Nanobody variants against an MmcQ/YjbR family DNA-binding protein

A loop tryptophan, surrounded by binder side chains, is the landmark of this site on the target, an MmcQ/YjbR family DNA-binding protein from Pseudomonadota. Every structure and every effect on binding described here comes from computation, not experiment.

Target: MTPKQIDAFCGKLPAATRTVQWEGVIVFKVGGKMFCLIAPEEHSVGRISFKSAPEHYDALSRSPGFRPAPYLARAKWVSVDDPKALSDREMKAYIKRAHAVIAAALPKKKQAELGL

Starting nanobody: QVQLVESGGGLVQPGGSLRLSCAASGFSMSGKDILIMGWFRQAPGQGLEAVAALLYFLDMTYYADSVKGRFTISRDNSKNTLYLQMNSLRAEDTAVYYCAADEGDIDVVDLDWDYWGQGTLVTVSS

This is the structural model for those sequences.
């Protein structure tokens, strides 16, 4: 998936919010918590970073075309070096899981307010 | 226990320069615990204003329009220290300056940052 396709996909997830920070970083959140970042277009490799589910992190961060996200590895984020390393279906599944993990960690009242 | 300690404030004439330092402890600036660090200021009777910030993840900077071209944010990871170089100081730069850091978000203008220093006073007066 391209950065543009990731942008469109993240925007369709339940209660997802999109902001632009730092004059070009696209930030996707659910309930005020980040799940996907898209770096400005002048960054080439590693533009896409997203929260990995705990069960996916070790394998995904070591996979060809992926790496631990710099400064976010403790939080189990990965950066995408090769956007074609996975099929579109696989990439969507990982990002959807990232959104679900973040959403599930919100206070129950917040989840109800957001329709999650 | 993360701690941020500012220093370098003082009295300076208009057009002068100061360099603020923020010594950090309880984490490593070259590590993976902090996403953003920055400087806020509060003038007498005013709210907090974001002045400058660093996004470590993408090595990007933020500057408030009022300080662009005059202020420079930088870091020394070996000393765990953030700097604010303030040049061409003006009376309106008079404020208490705070160092802050956040590990959960990259939103600069949100005042809900995780860690704050005690502040250092900068007075610009003739």
């Amino acid at each position: 998936m391209t950065p543009k396709q990731i942008d469109a996909f993240c925007g369709k997830l339940p209660a997802a919010t999109r902001t632009v920070q730092w004059e070009g970083v696209i930030v996707f959140k659910v309930g005020g918590k980040m799940f996907c970042l898209i770096a400005p277009e002048e960054h080439s490799v590693g533009r896409i970073s997203f929260k990995s589910a705990p069960e996916h992190y070790d394998a995904l961060s070591r996979s060809p075309g992926f790496r631990p996200a710099p400064y976010l590895a403790r939080a189990k984020w990965v950066s995408v070096d090769d956007p074609k390393a996975l099929s579109d279906r696989e990439m969507k599944a990982y990002i959807k899981r990232a959104h679900a993990v973040i959403a599930a960690a919100l206070p129950k009242k917040k989840q109800a307010e957001l329709g999650l | 226990q993360v701690q941020l300690v500012e220093s370098g404030g003082g009295l300076v004439q208009p057009g002068g320069s100061l360099r603020l330092s923020c010594a950090a402890s309880g984490f490593s600036m070259s590590g993976k615990d902090i996403l953003i660090m920055g400087w806020f200021r509060q003038a007498p009777g005013q709210g907090l204003e974001a002045v400058a910030a660093l996004l470590y993840f993408l090595d990007m900077t933020y500057y408030a329009d009022s300080v662009k071209g005059r202020f420079t944010i930088s870091r020394d990871n070996s000393k765990n220290t953030l700097y604010l170089q303030m040049n061409s100081l003006r009376a309106e730069d008079t404020a208490v300056y705070y160092c802050a850091a956040d590990e959960g978000d990259i939103d600069v203008v949100d005042l809900d940052w995780d860690y704050w220093g005690q502040g250092t006073l900068v007075t610009v007066s003739s």

Numbering runs sequentially along each chain, not by an antibody scheme. Each variant edits the incumbent, the best binder so far.

Problem: Summarise the predicted binding consequence of Phe57→Arg.

Solution: Greatly reduced binding. In CDR2, Phe57 nestles among target Leu37, Ser49, Pro70 and Leu72. The variant has no reliable pose, perhaps because this largely nonpolar pocket cannot accommodate a long, charged side chain.

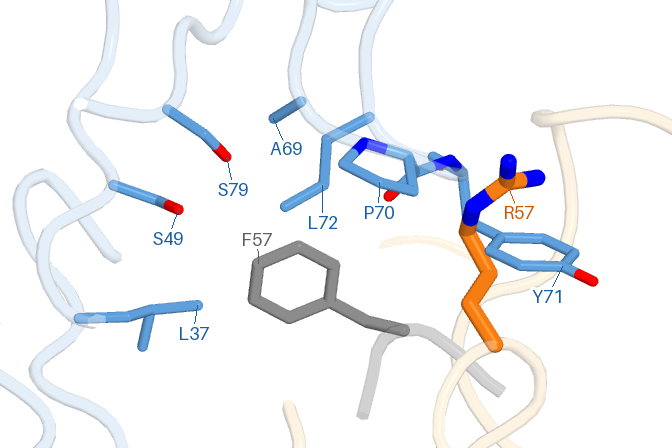
Phe57→Arg, with the old side chain gray, the new one orange and target residues, including Leu37, Ser49 and Leu72, blue. Only one of the repeated predictions is pictured each time, with dashes for its possible hydrogen bonds; only those that persist from model to model count as bonds in the text.

Problem: Does predicted binding survive Ala53→Gln intact?

Solution: No, it weakens. Ala53 in CDR2 lies against target Trp22, where glutamine probably lacks room, and the binder's placement becomes uncertain.

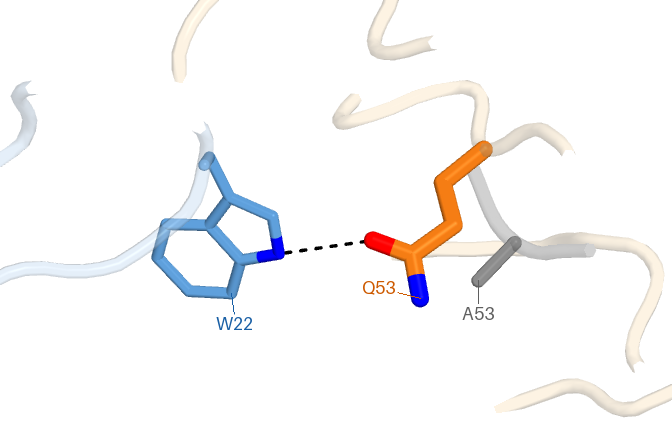
Ala53→Gln beside target Trp22.

Problem: In your opinion, does Ile36→Phe push predicted affinity up or down?

Solution: Down, sharply. Ile36 in CDR1 also touches target Trp22. No dependable complex emerges, suggesting that the larger ring crowds the tryptophan.

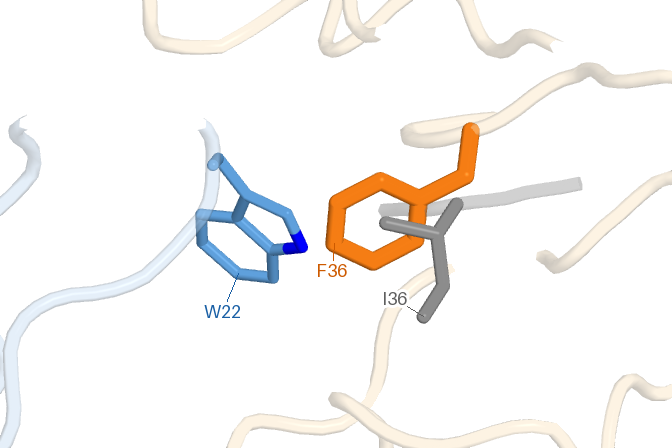
Ile36→Phe beside target Trp22.

Problem: If built, would Thr61→Glu/Asp105→Leu be expected to bind better than the incumbent?

Solution: Probably not; it would fall far short. Thr61 in CDR2 only grazes target Trp22, while Asp105 in CDR3 forms a salt bridge with target Lys29. Losing that charge pair could explain the unresolved pose, but the edits are not separated.

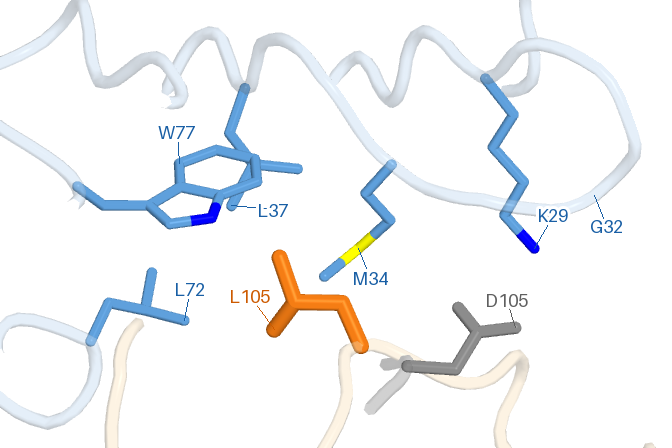
Asp105→Leu near target Lys29 and Met34.

Problem: Is Gly31→Arg a help, a hindrance or neither for predicted binding?

Solution: Neither, really, so the incumbent stays. Gly31 in CDR1 brushes target Tyr71. Arginine brings a like charge near target Arg74, while binder Leu58 gains contact with target His43; the effects may cancel.

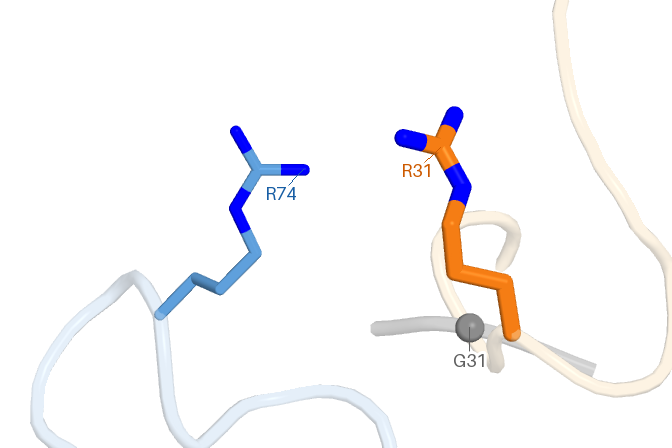
Gly31→Arg near target Arg74.

Problem: Sum up what Glu103→Asn does to modelled binding.

Solution: It reduces it greatly. Glu103 in CDR3 has no steady target partner, so contacts do not explain why the variant cannot be placed reliably.

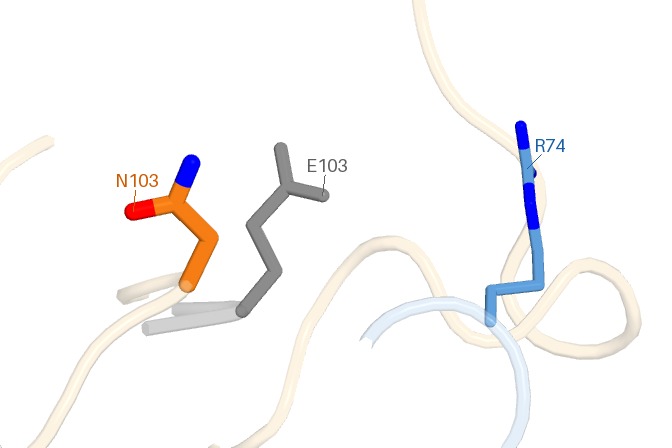
Glu103→Asn with target Arg74.

Problem: Is binding predicted to survive Ile106→Leu/Asp107→Glu intact?

Solution: No, it weakens severely. In CDR3, Ile106 makes a backbone hydrogen bond to target Trp22 and rests against target Val27 and Met34, while Asp107 skims target Gln21 and Lys29. Both edits preserve chemical character, yet the pose becomes doubtful, so shape probably matters at one position or both.

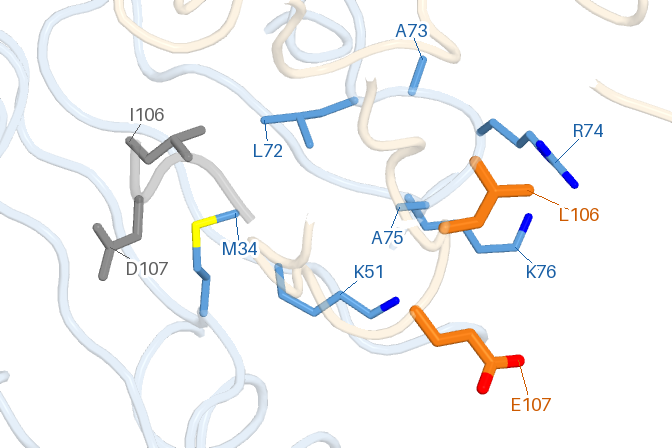
Ile106→Leu/Asp107→Glu with target Met34, Leu72 and Arg74.

Problem: Which way would you expect Tyr56→Phe to push affinity?

Solution: Down, by prediction. Either ring at this CDR2 position meets target Tyr71, but binder Met60 loses contact with target Val25. The hydroxyl may help indirectly to seat the loop.

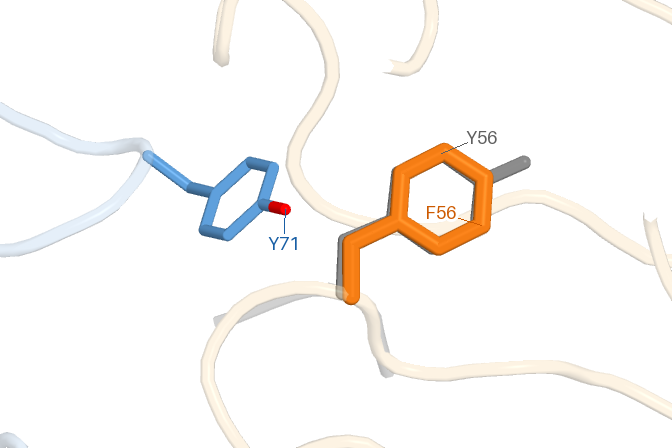
Tyr56→Phe beside target Tyr71.

Problem: Assuming Leu35→His/Asp107→Leu were built, would it beat the incumbent?

Solution: Probably not; predicted binding falls far short. Leu35 in CDR1 leans on target Tyr71 and Leu72, whereas binder Asp107 makes only glancing contacts. The variant finds no convincing pose. Histidine may spoil nonpolar packing, though either edit could be responsible.

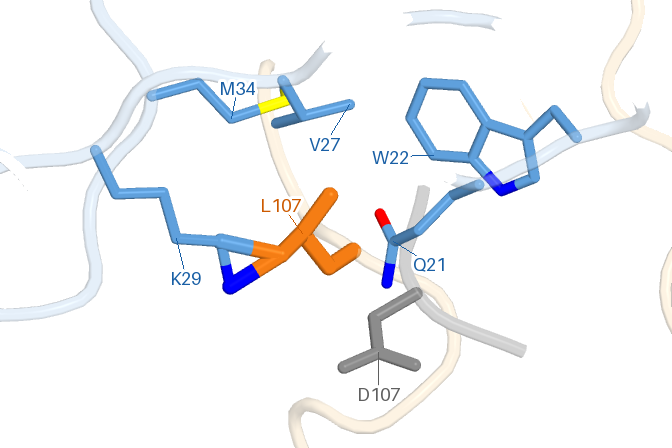
Asp107→Leu near target Gln21, Trp22 and Lys29.

Problem: What is your verdict on Phe57→His/Gly104→Thr: help, hindrance or neither?

Solution: A help to predicted binding, and both edits carry forward. His57 keeps the contact with target Leu72, gives up target Leu37, and hydrogen-bonds to the target's Ser49 and Pro70 backbone. Position 104 in CDR3 grazes target Met34 before and after. A compact polar ring plausibly satisfies the pocket's polar groups, but neither edit is tested alone.

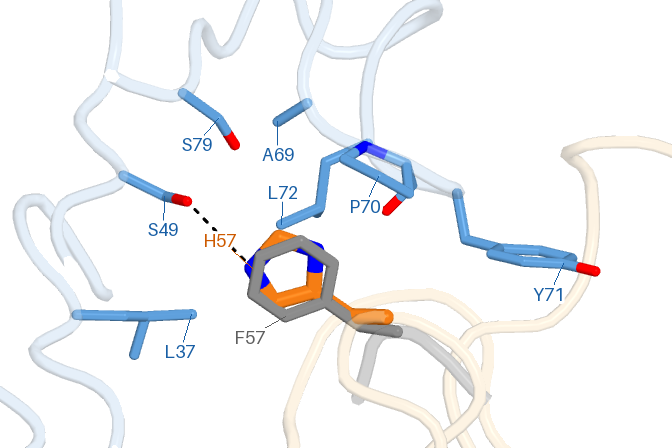
Phe57→His among target Ser49, Pro70 and Leu72.

Problem: Summarise the computed effect of Leu54→Met on binding.

Solution: Essentially unaltered binding, and the edit is not kept. Both side chains at this CDR2 position scarcely reach target Trp22.

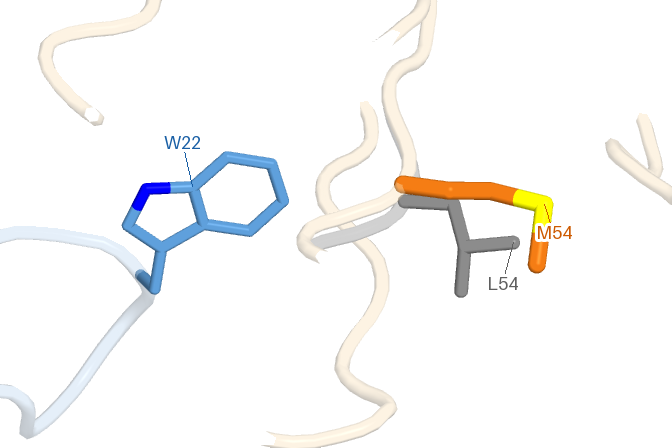
Leu54→Met near target Trp22.

Problem: Does modelled binding come through Asp105→Glu intact?

Solution: No, it weakens greatly. Glutamate keeps the charge that pairs binder Asp105 with target Lys29, yet no trustworthy pose results. The salt bridge or the loop may need the shorter side chain.

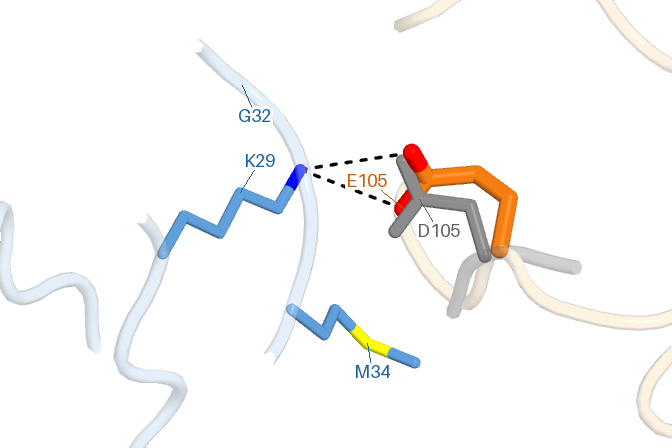
Asp105→Glu near target Lys29, Gly32 and Met34.

Problem: In your view, does Tyr56→Val/Asp107→Tyr move predicted affinity up or down?

Solution: Far down. Valine removes the binder ring that meets target Tyr71, and tyrosine adds bulk near target Gln21 and Lys29. Either might account for the uncertain placement.

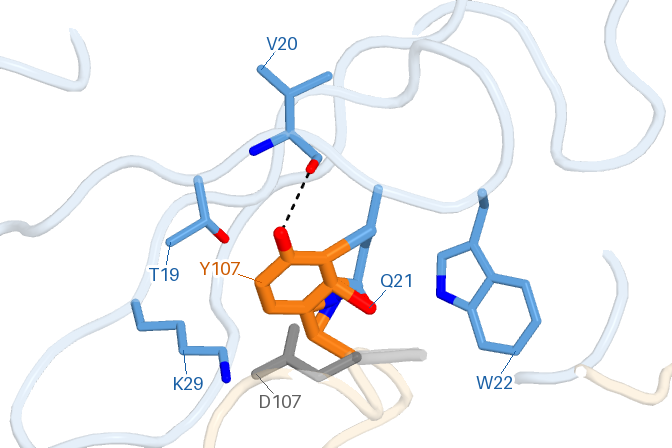
Asp107→Tyr near target Gln21, Trp22 and Lys29.

Problem: Would Lys32→Asp/Leu35→Tyr, if built, be expected to outdo the incumbent at binding?

Solution: Most likely, yes, and both CDR1 edits are kept. Position 32 trades packing against target Tyr71 for a salt bridge with target Arg74. Tyr35 retains leucine's contact with target Leu72 and also reaches target Met34. Binder Asp33 gains contact with target Leu72 and a hydrogen bond to the target's Ala73 backbone. Complementary charge and fuller packing may both contribute.

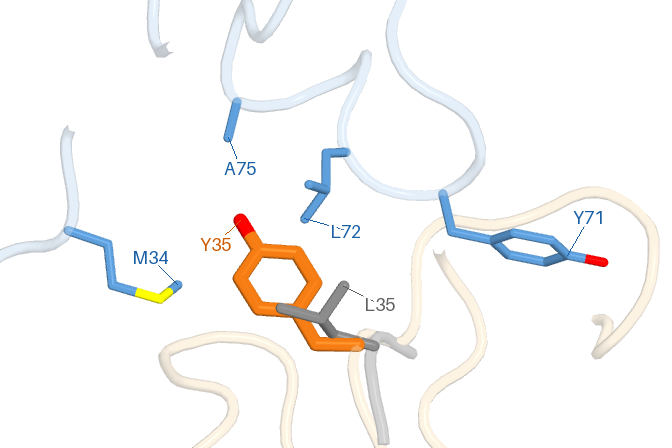
Leu35→Tyr among target Met34, Tyr71 and Leu72.

Problem: Would you call Leu54→Tyr a help, a hindrance or neither?

Solution: A help to predicted binding, so it joins the incumbent. Like leucine and methionine, tyrosine only brushes target Trp22, leaving the gain unexplained by contacts.

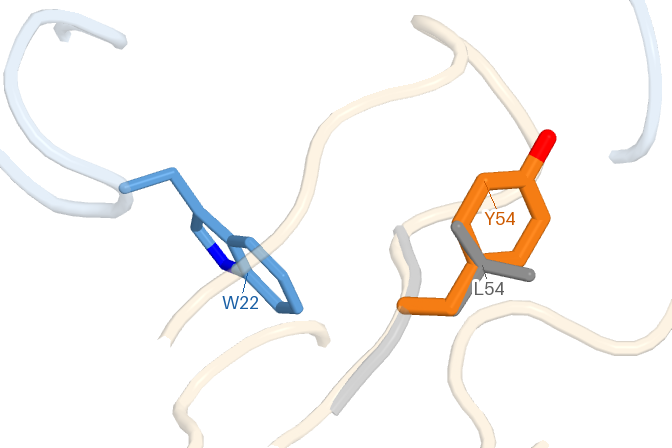
Leu54→Tyr near target Trp22.

Problem: State the predicted binding consequence of Leu55→Ile/Tyr56→Leu.

Solution: Greatly reduced binding. In CDR2, Leu55 presses against target Trp22 and Tyr56 against target Tyr71. Altered branching, loss of the ring or both could explain why no clear pose emerges.

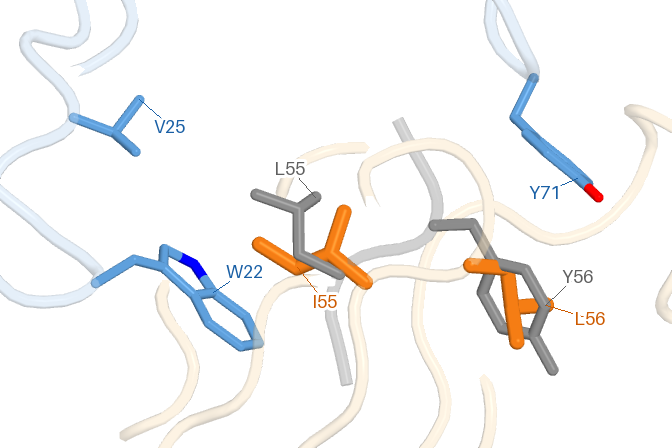
Leu55→Ile/Tyr56→Leu with target Trp22, Val25 and Tyr71.

Problem: Is binding expected to survive Asp32→Tyr intact?

Solution: No, it is predicted to weaken. In this incumbent, Asp32 only skims target Tyr71 and Arg74. Tyrosine settles against that Tyr71, and binder Asp33 gains a salt bridge to Arg74. However, Asp33 loses its packing with target Tyr71 and Leu72 and its hydrogen bond to the target's Ala73 backbone, which apparently matter more.

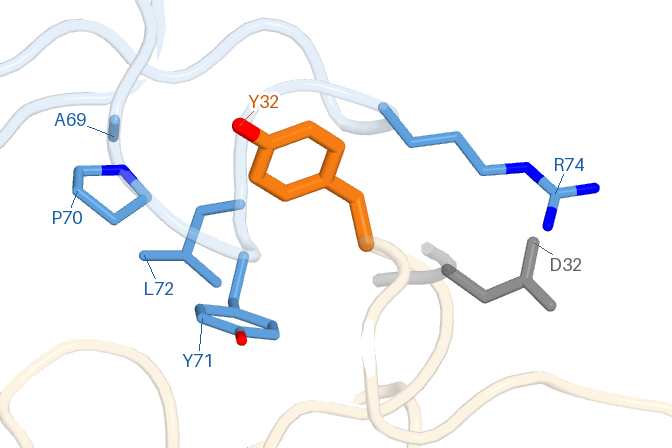
Asp32→Tyr near target Tyr71, Leu72 and Arg74.

The best design carries Lys32→Asp/Leu35→Tyr/Leu54→Tyr/Phe57→His/Gly104→Thr. Its interface is modelled with confidence, and it is predicted to bind far better than the start.

Final nanobody: QVQLVESGGGLVQPGGSLRLSCAASGFSMSGDDIYIMGWFRQAPGQGLEAVAAYLYHLDMTYYADSVKGRFTISRDNSKNTLYLQMNSLRAEDTAVYYCAADETDIDVVDLDWDYWGQGTLVTVSS

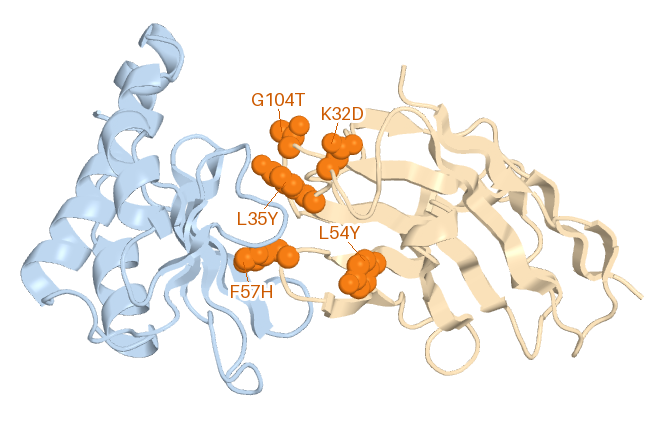
The final complex, with the target pale blue, the binder pale orange and side chains that differ from the start as orange spheres.

The predictions favor a binder that encloses target Trp22 with Ile36, a small Ala53, Leu55, Met60, Tyr62 and Val108, and hydrogen-bonds to it through the backbone of Ile106. They favor aspartate at binder position 105 for target Lys29, tyrosine at 56 for target Tyr71, and Asp33 seated along the target loop from Tyr71 to Arg74. Binder His57 in the pocket beside target Ser49 is favored together with Thr104, as is Asp32 together with Tyr35, though each only as a pair. Binder Tyr54 and Glu103 are preferred for reasons the contacts do not reveal.

On the binder, the predictions argue against extra bulk at 36 or 53, arginine at 57 and tyrosine at 32. Even conservative edits, such as lengthening Asp105 or removing the hydroxyl of Tyr56, cost predicted binding.